Fitting a minibinder to the helices of a head-tail connector protein

How can a small protein hold on to a helical surface where leucines, a proline and aromatic rings lie among charged and polar side chains? It has to cover the greasy parts while leaving the polar groups with partners or with water. That is the problem posed by this site on a head-tail connector protein from Alcaligenaceae. Every structure and binding effect described here is a prediction, and nothing has been measured.

The target sequence is: MAILTLDQAIAHCRVESDYPADQLLPYMVAAENYVISHLNRVVFESEQALNNALDSLPSTLGAAFDAYQTALGVARQVENVAQRETMIGVAQIKYHAAQNAARRTLDGIVINGAIHAAMLLTLGNLFVNREADVVGASVAMLPTGVPELLRPYRMVQMP

The starting binder, 89 residues long, is: PSPDEVMRLIEELAPAVEDFVSGGGVTFFEALAQAVETLKNVKSPELREIIIAIIESPAAIEISPEESKERLRELVPQLLEAAKRNHHQ

The binder's second helix lies along target residues N51 to F65, its third helix meets target R103 and L106, and the following loop reaches target Q92, H96 and Q99. Edits always name binder residues. Each mutant is built from and compared with the reference, the best design so far.

What does K40H+P58E do? Binder K40 rests against target N51 and forms a salt bridge with target D55, while the binder's own P58, in the loop, grazes target F65.

Result: The pair is expected to hurt badly, and no reliable complex emerges. Histidine is shorter than lysine and mostly uncharged, and glutamate removes proline's backbone restraint, so either could be responsible.

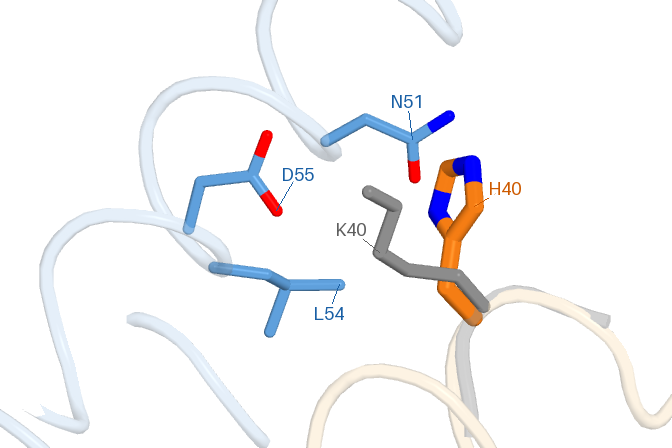
K40H overlaid on the earlier pose near target N51, L54 and D55, with the old side chain gray, the new one orange and target residues blue. Dashes in these pictures mark polar contacts in a single prediction; the text goes by what most predictions agree on, which may be fewer bonds.

What about E56M, in the third helix? The glutamate lies against target R103 and L106 and makes a salt bridge with the arginine.

Result: This edit is expected to help, and the mutant becomes the reference. Methionine keeps both neighbors and adds target Q99. Covering leucine and the carbon stretches of the polar side chains is apparently worth more than the salt bridge.

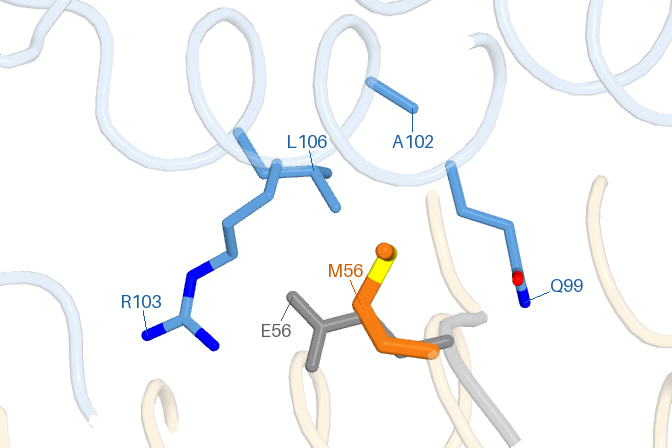
E56M beside target Q99, A102, R103 and L106.

How does L32P fare? This leucine, in the second helix, sits against target P58 and L61.

Result: It is expected to hurt severely, leaving no trustworthy pose. Proline probably both disturbs the helix and withdraws a hydrophobic contact.

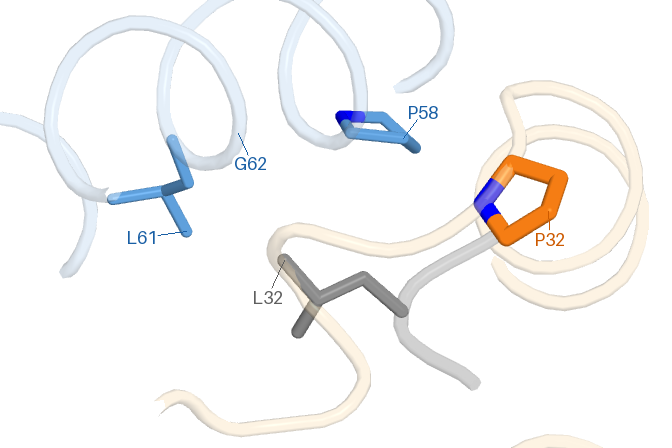
L32P overlaid on the earlier pose near target P58, L61 and G62.

What happens with F29I+I55R? Binder F29 covers target P58 and S59, and binder I55 touches target L106.

Result: Together they are expected to hurt greatly, and the binder cannot be placed with confidence. A charge beside the target's leucine is a plausible cause, though the two edits are not separated.

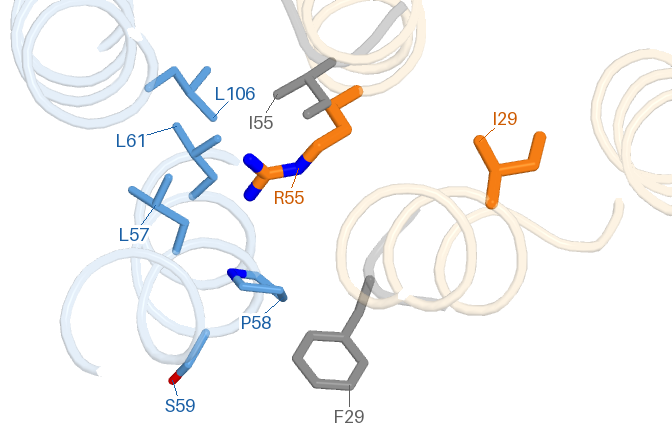
F29I+I55R overlaid on the earlier pose near target L57, P58, S59, L61 and L106.

What does one more carbon do in V36L? The valine, in the second helix, meets target L54 and P58.

Result: The longer side chain is expected to hurt badly, with no dependable binding arrangement. Both residues are hydrophobic, which suggests that this spot is particular about size and shape.

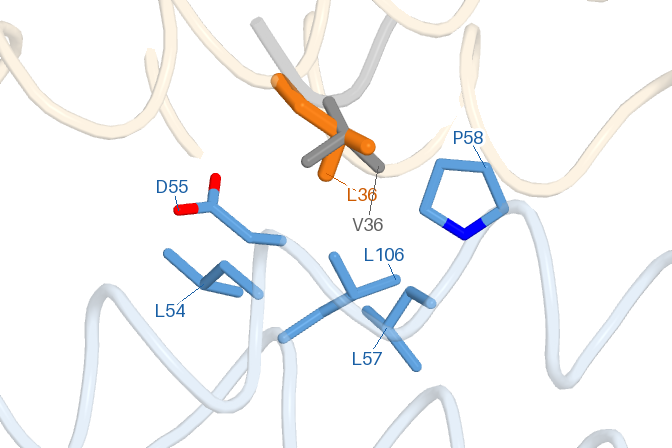
V36L with target L54, D55, L57, P58 and L106.

And K40G+A60K? The lysine has its contacts with target N51 and D55, and A60, in the binder's loop, just brushes target Y95.

Result: These edits are expected to hurt severely, and the complex is left uncertain. Glycine cannot make the salt bridge and favors helices poorly, but the new loop lysine may share the blame.

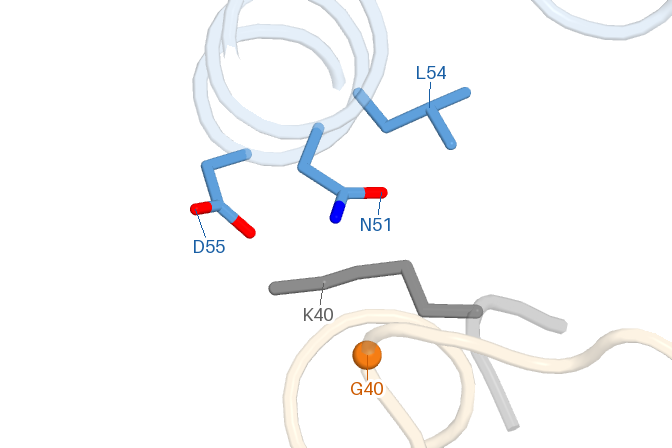
K40G overlaid on the earlier pose near target N51, L54 and D55.

What comes of F29E+I63E? Binder F29 lies over target P58 and S59, while I63, in the loop, has no lasting target contact.

Result: The combination is expected to help, and both edits enter the reference. E29 keeps the same two neighbors, and E63 lightly touches target R76. Both positions may be exposed enough to suit polar residues, but neither edit can claim the gain alone.

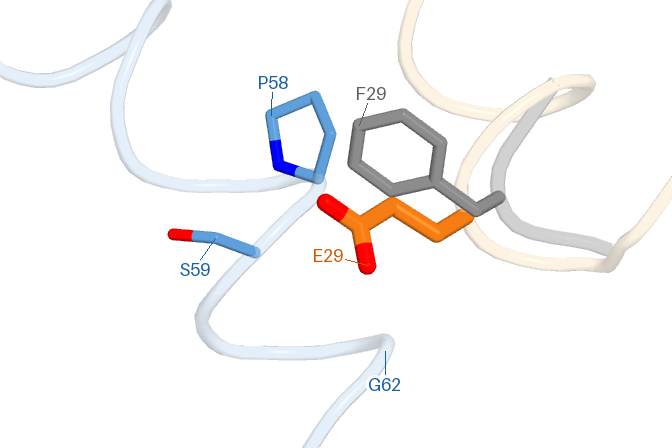
F29E beside target P58, S59 and G62.

How does M56Y compare? The methionine spans target Q99, R103 and L106.

Result: Tyrosine is expected to hurt, so methionine stays. The ring still meets target R103 and L106 and gains a hydrogen bond to the R103 backbone, but Q99 drops out. A flexible, uncharged chain seems to fit here better than either a ring or an acid.

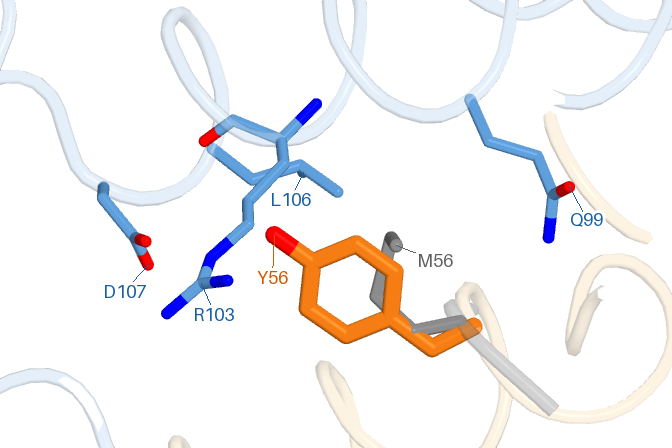
M56Y among target Q99, R103, L106 and D107.

What does V6I do? This valine, in the first helix, makes no steady contact with the target.

Result: The edit is expected to help and is carried forward. I6 does not touch the target either, yet backbone hydrogen bonds appear from binder P58 to target Y95 and Q99, and from binder I61 to target Q92. Altered packing within the binder might settle the loop, though the contacts do not show how.

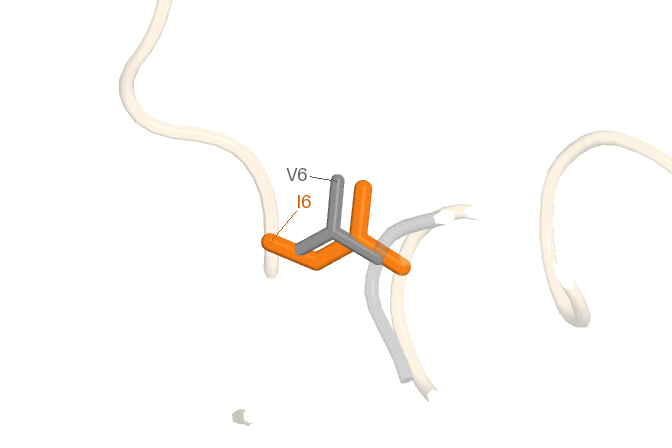
V6I, with no target residue close enough to draw.

What about A33L? The alanine, in the second helix, touches target P58.

Result: Leucine is expected to make little difference, and the reference stands. It meets the same proline, while binder I61 loses its hydrogen bond to target Q92. The extra bulk seems to find nothing new to cover.

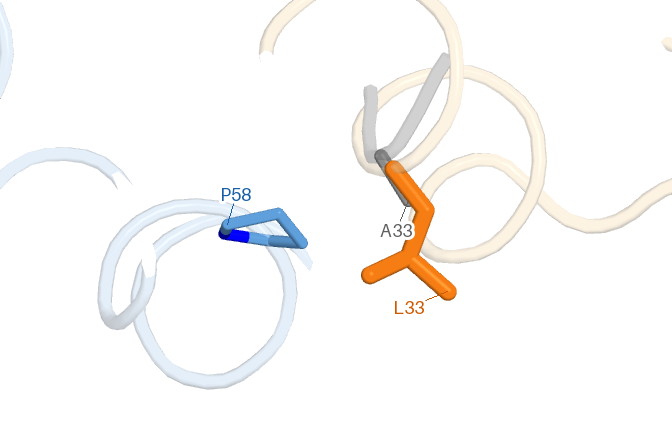
A33L next to target P58.

How does the loop respond to A60V+E63P? Binder A60 now has no steady partner, and E63 grazes target Y68.

Result: The pair is expected to hurt greatly. The pose shifts, with V60 brushing target F65 and P63 lying against target F65, Y68 and Q69. Binder P58 loses its hold on target F65, Y95 and Q99, and binder E37 nears the like-charged target D55. The new contacts apparently cost a better loop placement.

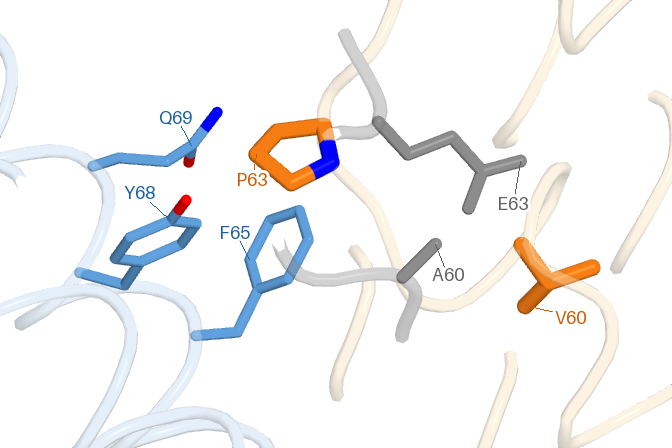
A60V+E63P near target F65, Y68 and Q69, with the old binder overlaid on the new pose.

What follows from I51T+E62A? Neither binder I51, in the third helix, nor E62, in the loop, touches the target consistently.

Result: This mutant is expected to hurt binding. The new residues also stay clear of the target, but the binder moves, separating its K40 from target N51, its I55 from L106 and its P58 from F65. The effect looks indirect.

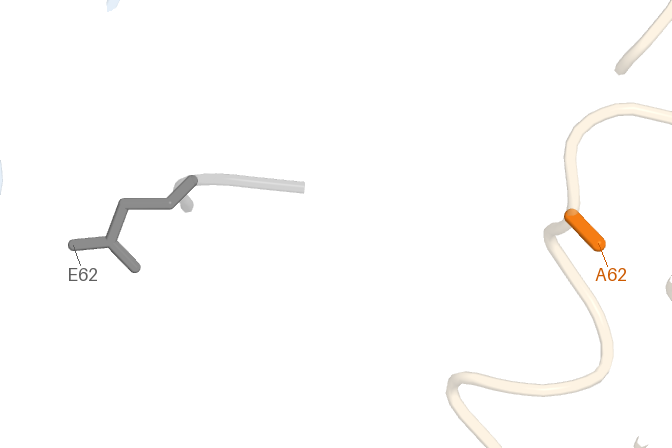
E62A with the old binder overlaid on the new pose and no target residue close enough to draw.

And A60S+E62A? Both original loop residues lack a regular partner on the target.

Result: Here the edits are expected to hurt a great deal. Neither new residue makes a steady contact. Binder M56 leaves target L106, and binder P58 leaves target F65 and Y95. Binder E49 gains a salt bridge to target R103 but also approaches target D107, a like charge. A change in loop shape could explain the rearrangement.

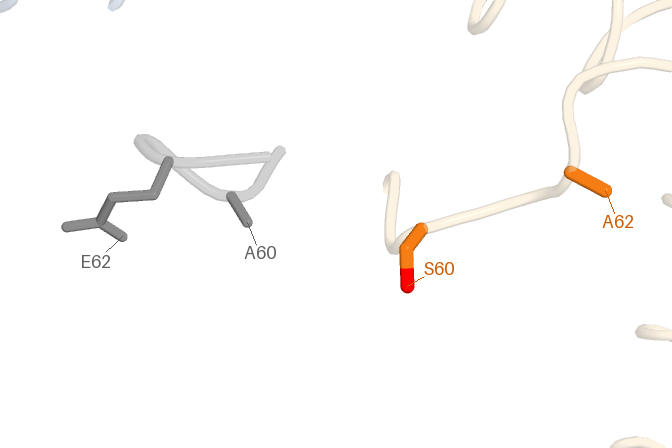
A60S+E62A with the old binder overlaid on the new pose and no target residue close enough to draw.

What do the similar side chains of E29D+L32I bring? Binder E29 rests against target P58 and S59, and L32 against target P58 and L61.

Result: Despite the resemblance, they are expected to hurt severely. D29 only skims target P58 and G62, I32 no longer reaches target L61, and binder F20 and P58 both lose target F65. Shorter reach at either position may loosen the fit.

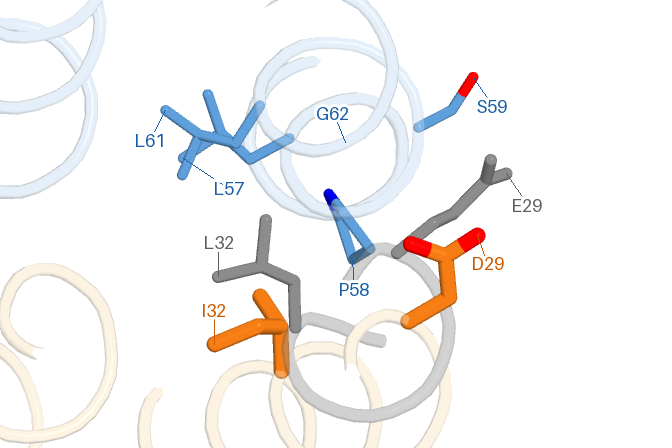
E29D+L32I with target L57, P58, S59, L61 and G62.

How about L32F+V36R? Both original residues touch target P58, with L32 also meeting target L61 and V36 meeting target L54.

Result: The pair is expected to hurt badly, and no convincing pose remains. Crowding is a likely reason, in keeping with V36L, and arginine also brings charge to a hydrophobic patch.

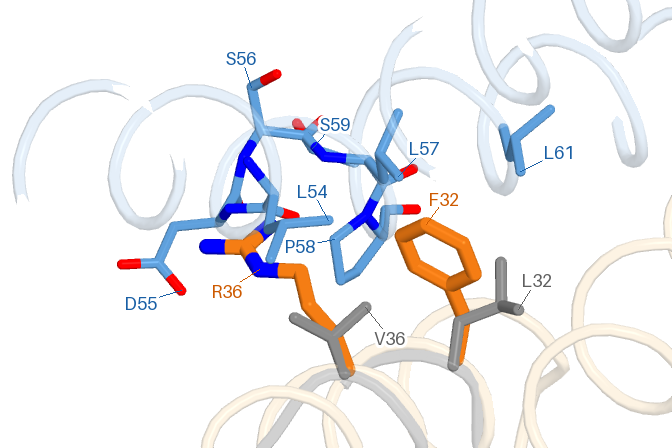
L32F+V36R overlaid on the earlier pose near target L54 to S59 and L61.

What does E62A do alone? The loop glutamate has no persistent target contact.

Result: By itself it is expected to hurt. A62 gains a backbone hydrogen bond to target Y68, and binder E63 gains one to target R76, but binder F20 and P58 lose target F65, and the bond from binder P58 to target Y95 goes. Glutamate may help position the loop. This edit could account for the loss in I51T+E62A, while the larger loss in A60S+E62A suggests an added cost from serine.

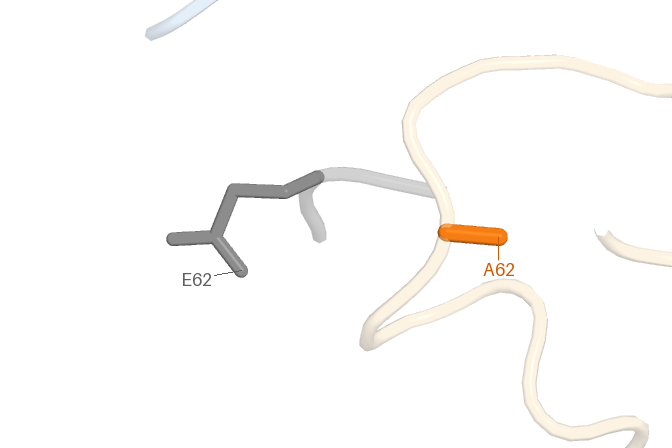
E62A with the old binder overlaid on the new pose and no target residue close enough to draw.

What does L39W do? This leucine, in the second helix, makes only glancing contact with target L54 and L106.

Result: It is expected neither to help nor to hurt appreciably, and it is not kept. Tryptophan settles against both leucines and hydrogen bonds to the L106 backbone, while binder M56 trades target L106 for A102. The gains and losses may cancel.

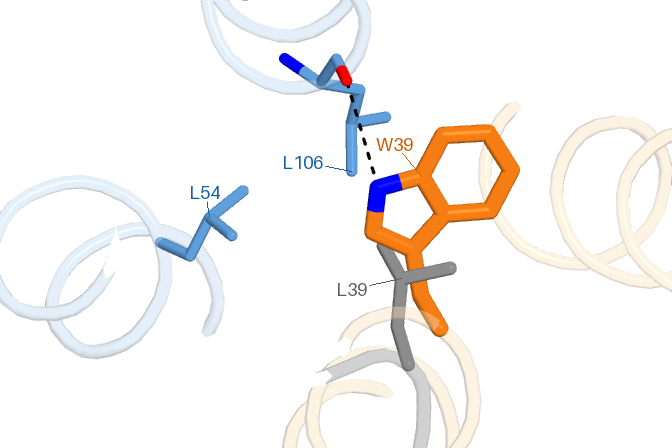
L39W beside target L54 and L106.

The best design is therefore E56M+F29E+I63E+V6I. Its modelled interface is confident, and its predicted binding is far better than that of the start.

Its sequence is: PSPDEIMRLIEELAPAVEDFVSGGGVTFEEALAQAVETLKNVKSPELREIIIAIIMSPAAIEESPEESKERLRELVPQLLEAAKRNHHQ

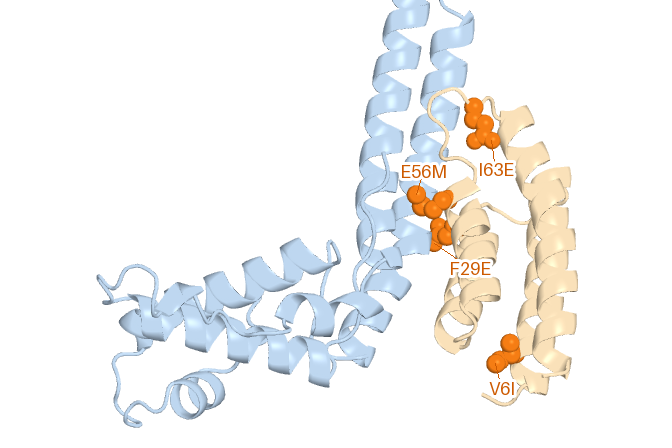
The final complex, with the target pale blue, the binder pale orange and side chains that differ from the start as orange spheres.

So what does this target want? The predictions favor closely fitted hydrophobic residues around target L54, P58 and L61, namely binder L32 and V36, with K40 nearby to pair with target D55. Binder F20 and F28 cover target F65, I52 and I55 meet target L106, and a flexible, uncharged M56 spans target Q99, R103 and L106. In the loop, the backbones of binder P58 and I61 bond to target Y95, Q99 and Q92. The models also prefer isoleucine at binder position 6, glutamates at 29 and 63 as a pair, and keeping A60 and E62.

Extra bulk at binder 33 or 39 brings no predicted gain. The predictions argue against proline at 32, a larger residue at 36 and tyrosine at 56, and, on the weaker evidence of paired edits, against removing K40 or placing a charge at 55. They also warn against loop edits that win new contacts while pulling the binder off target F65.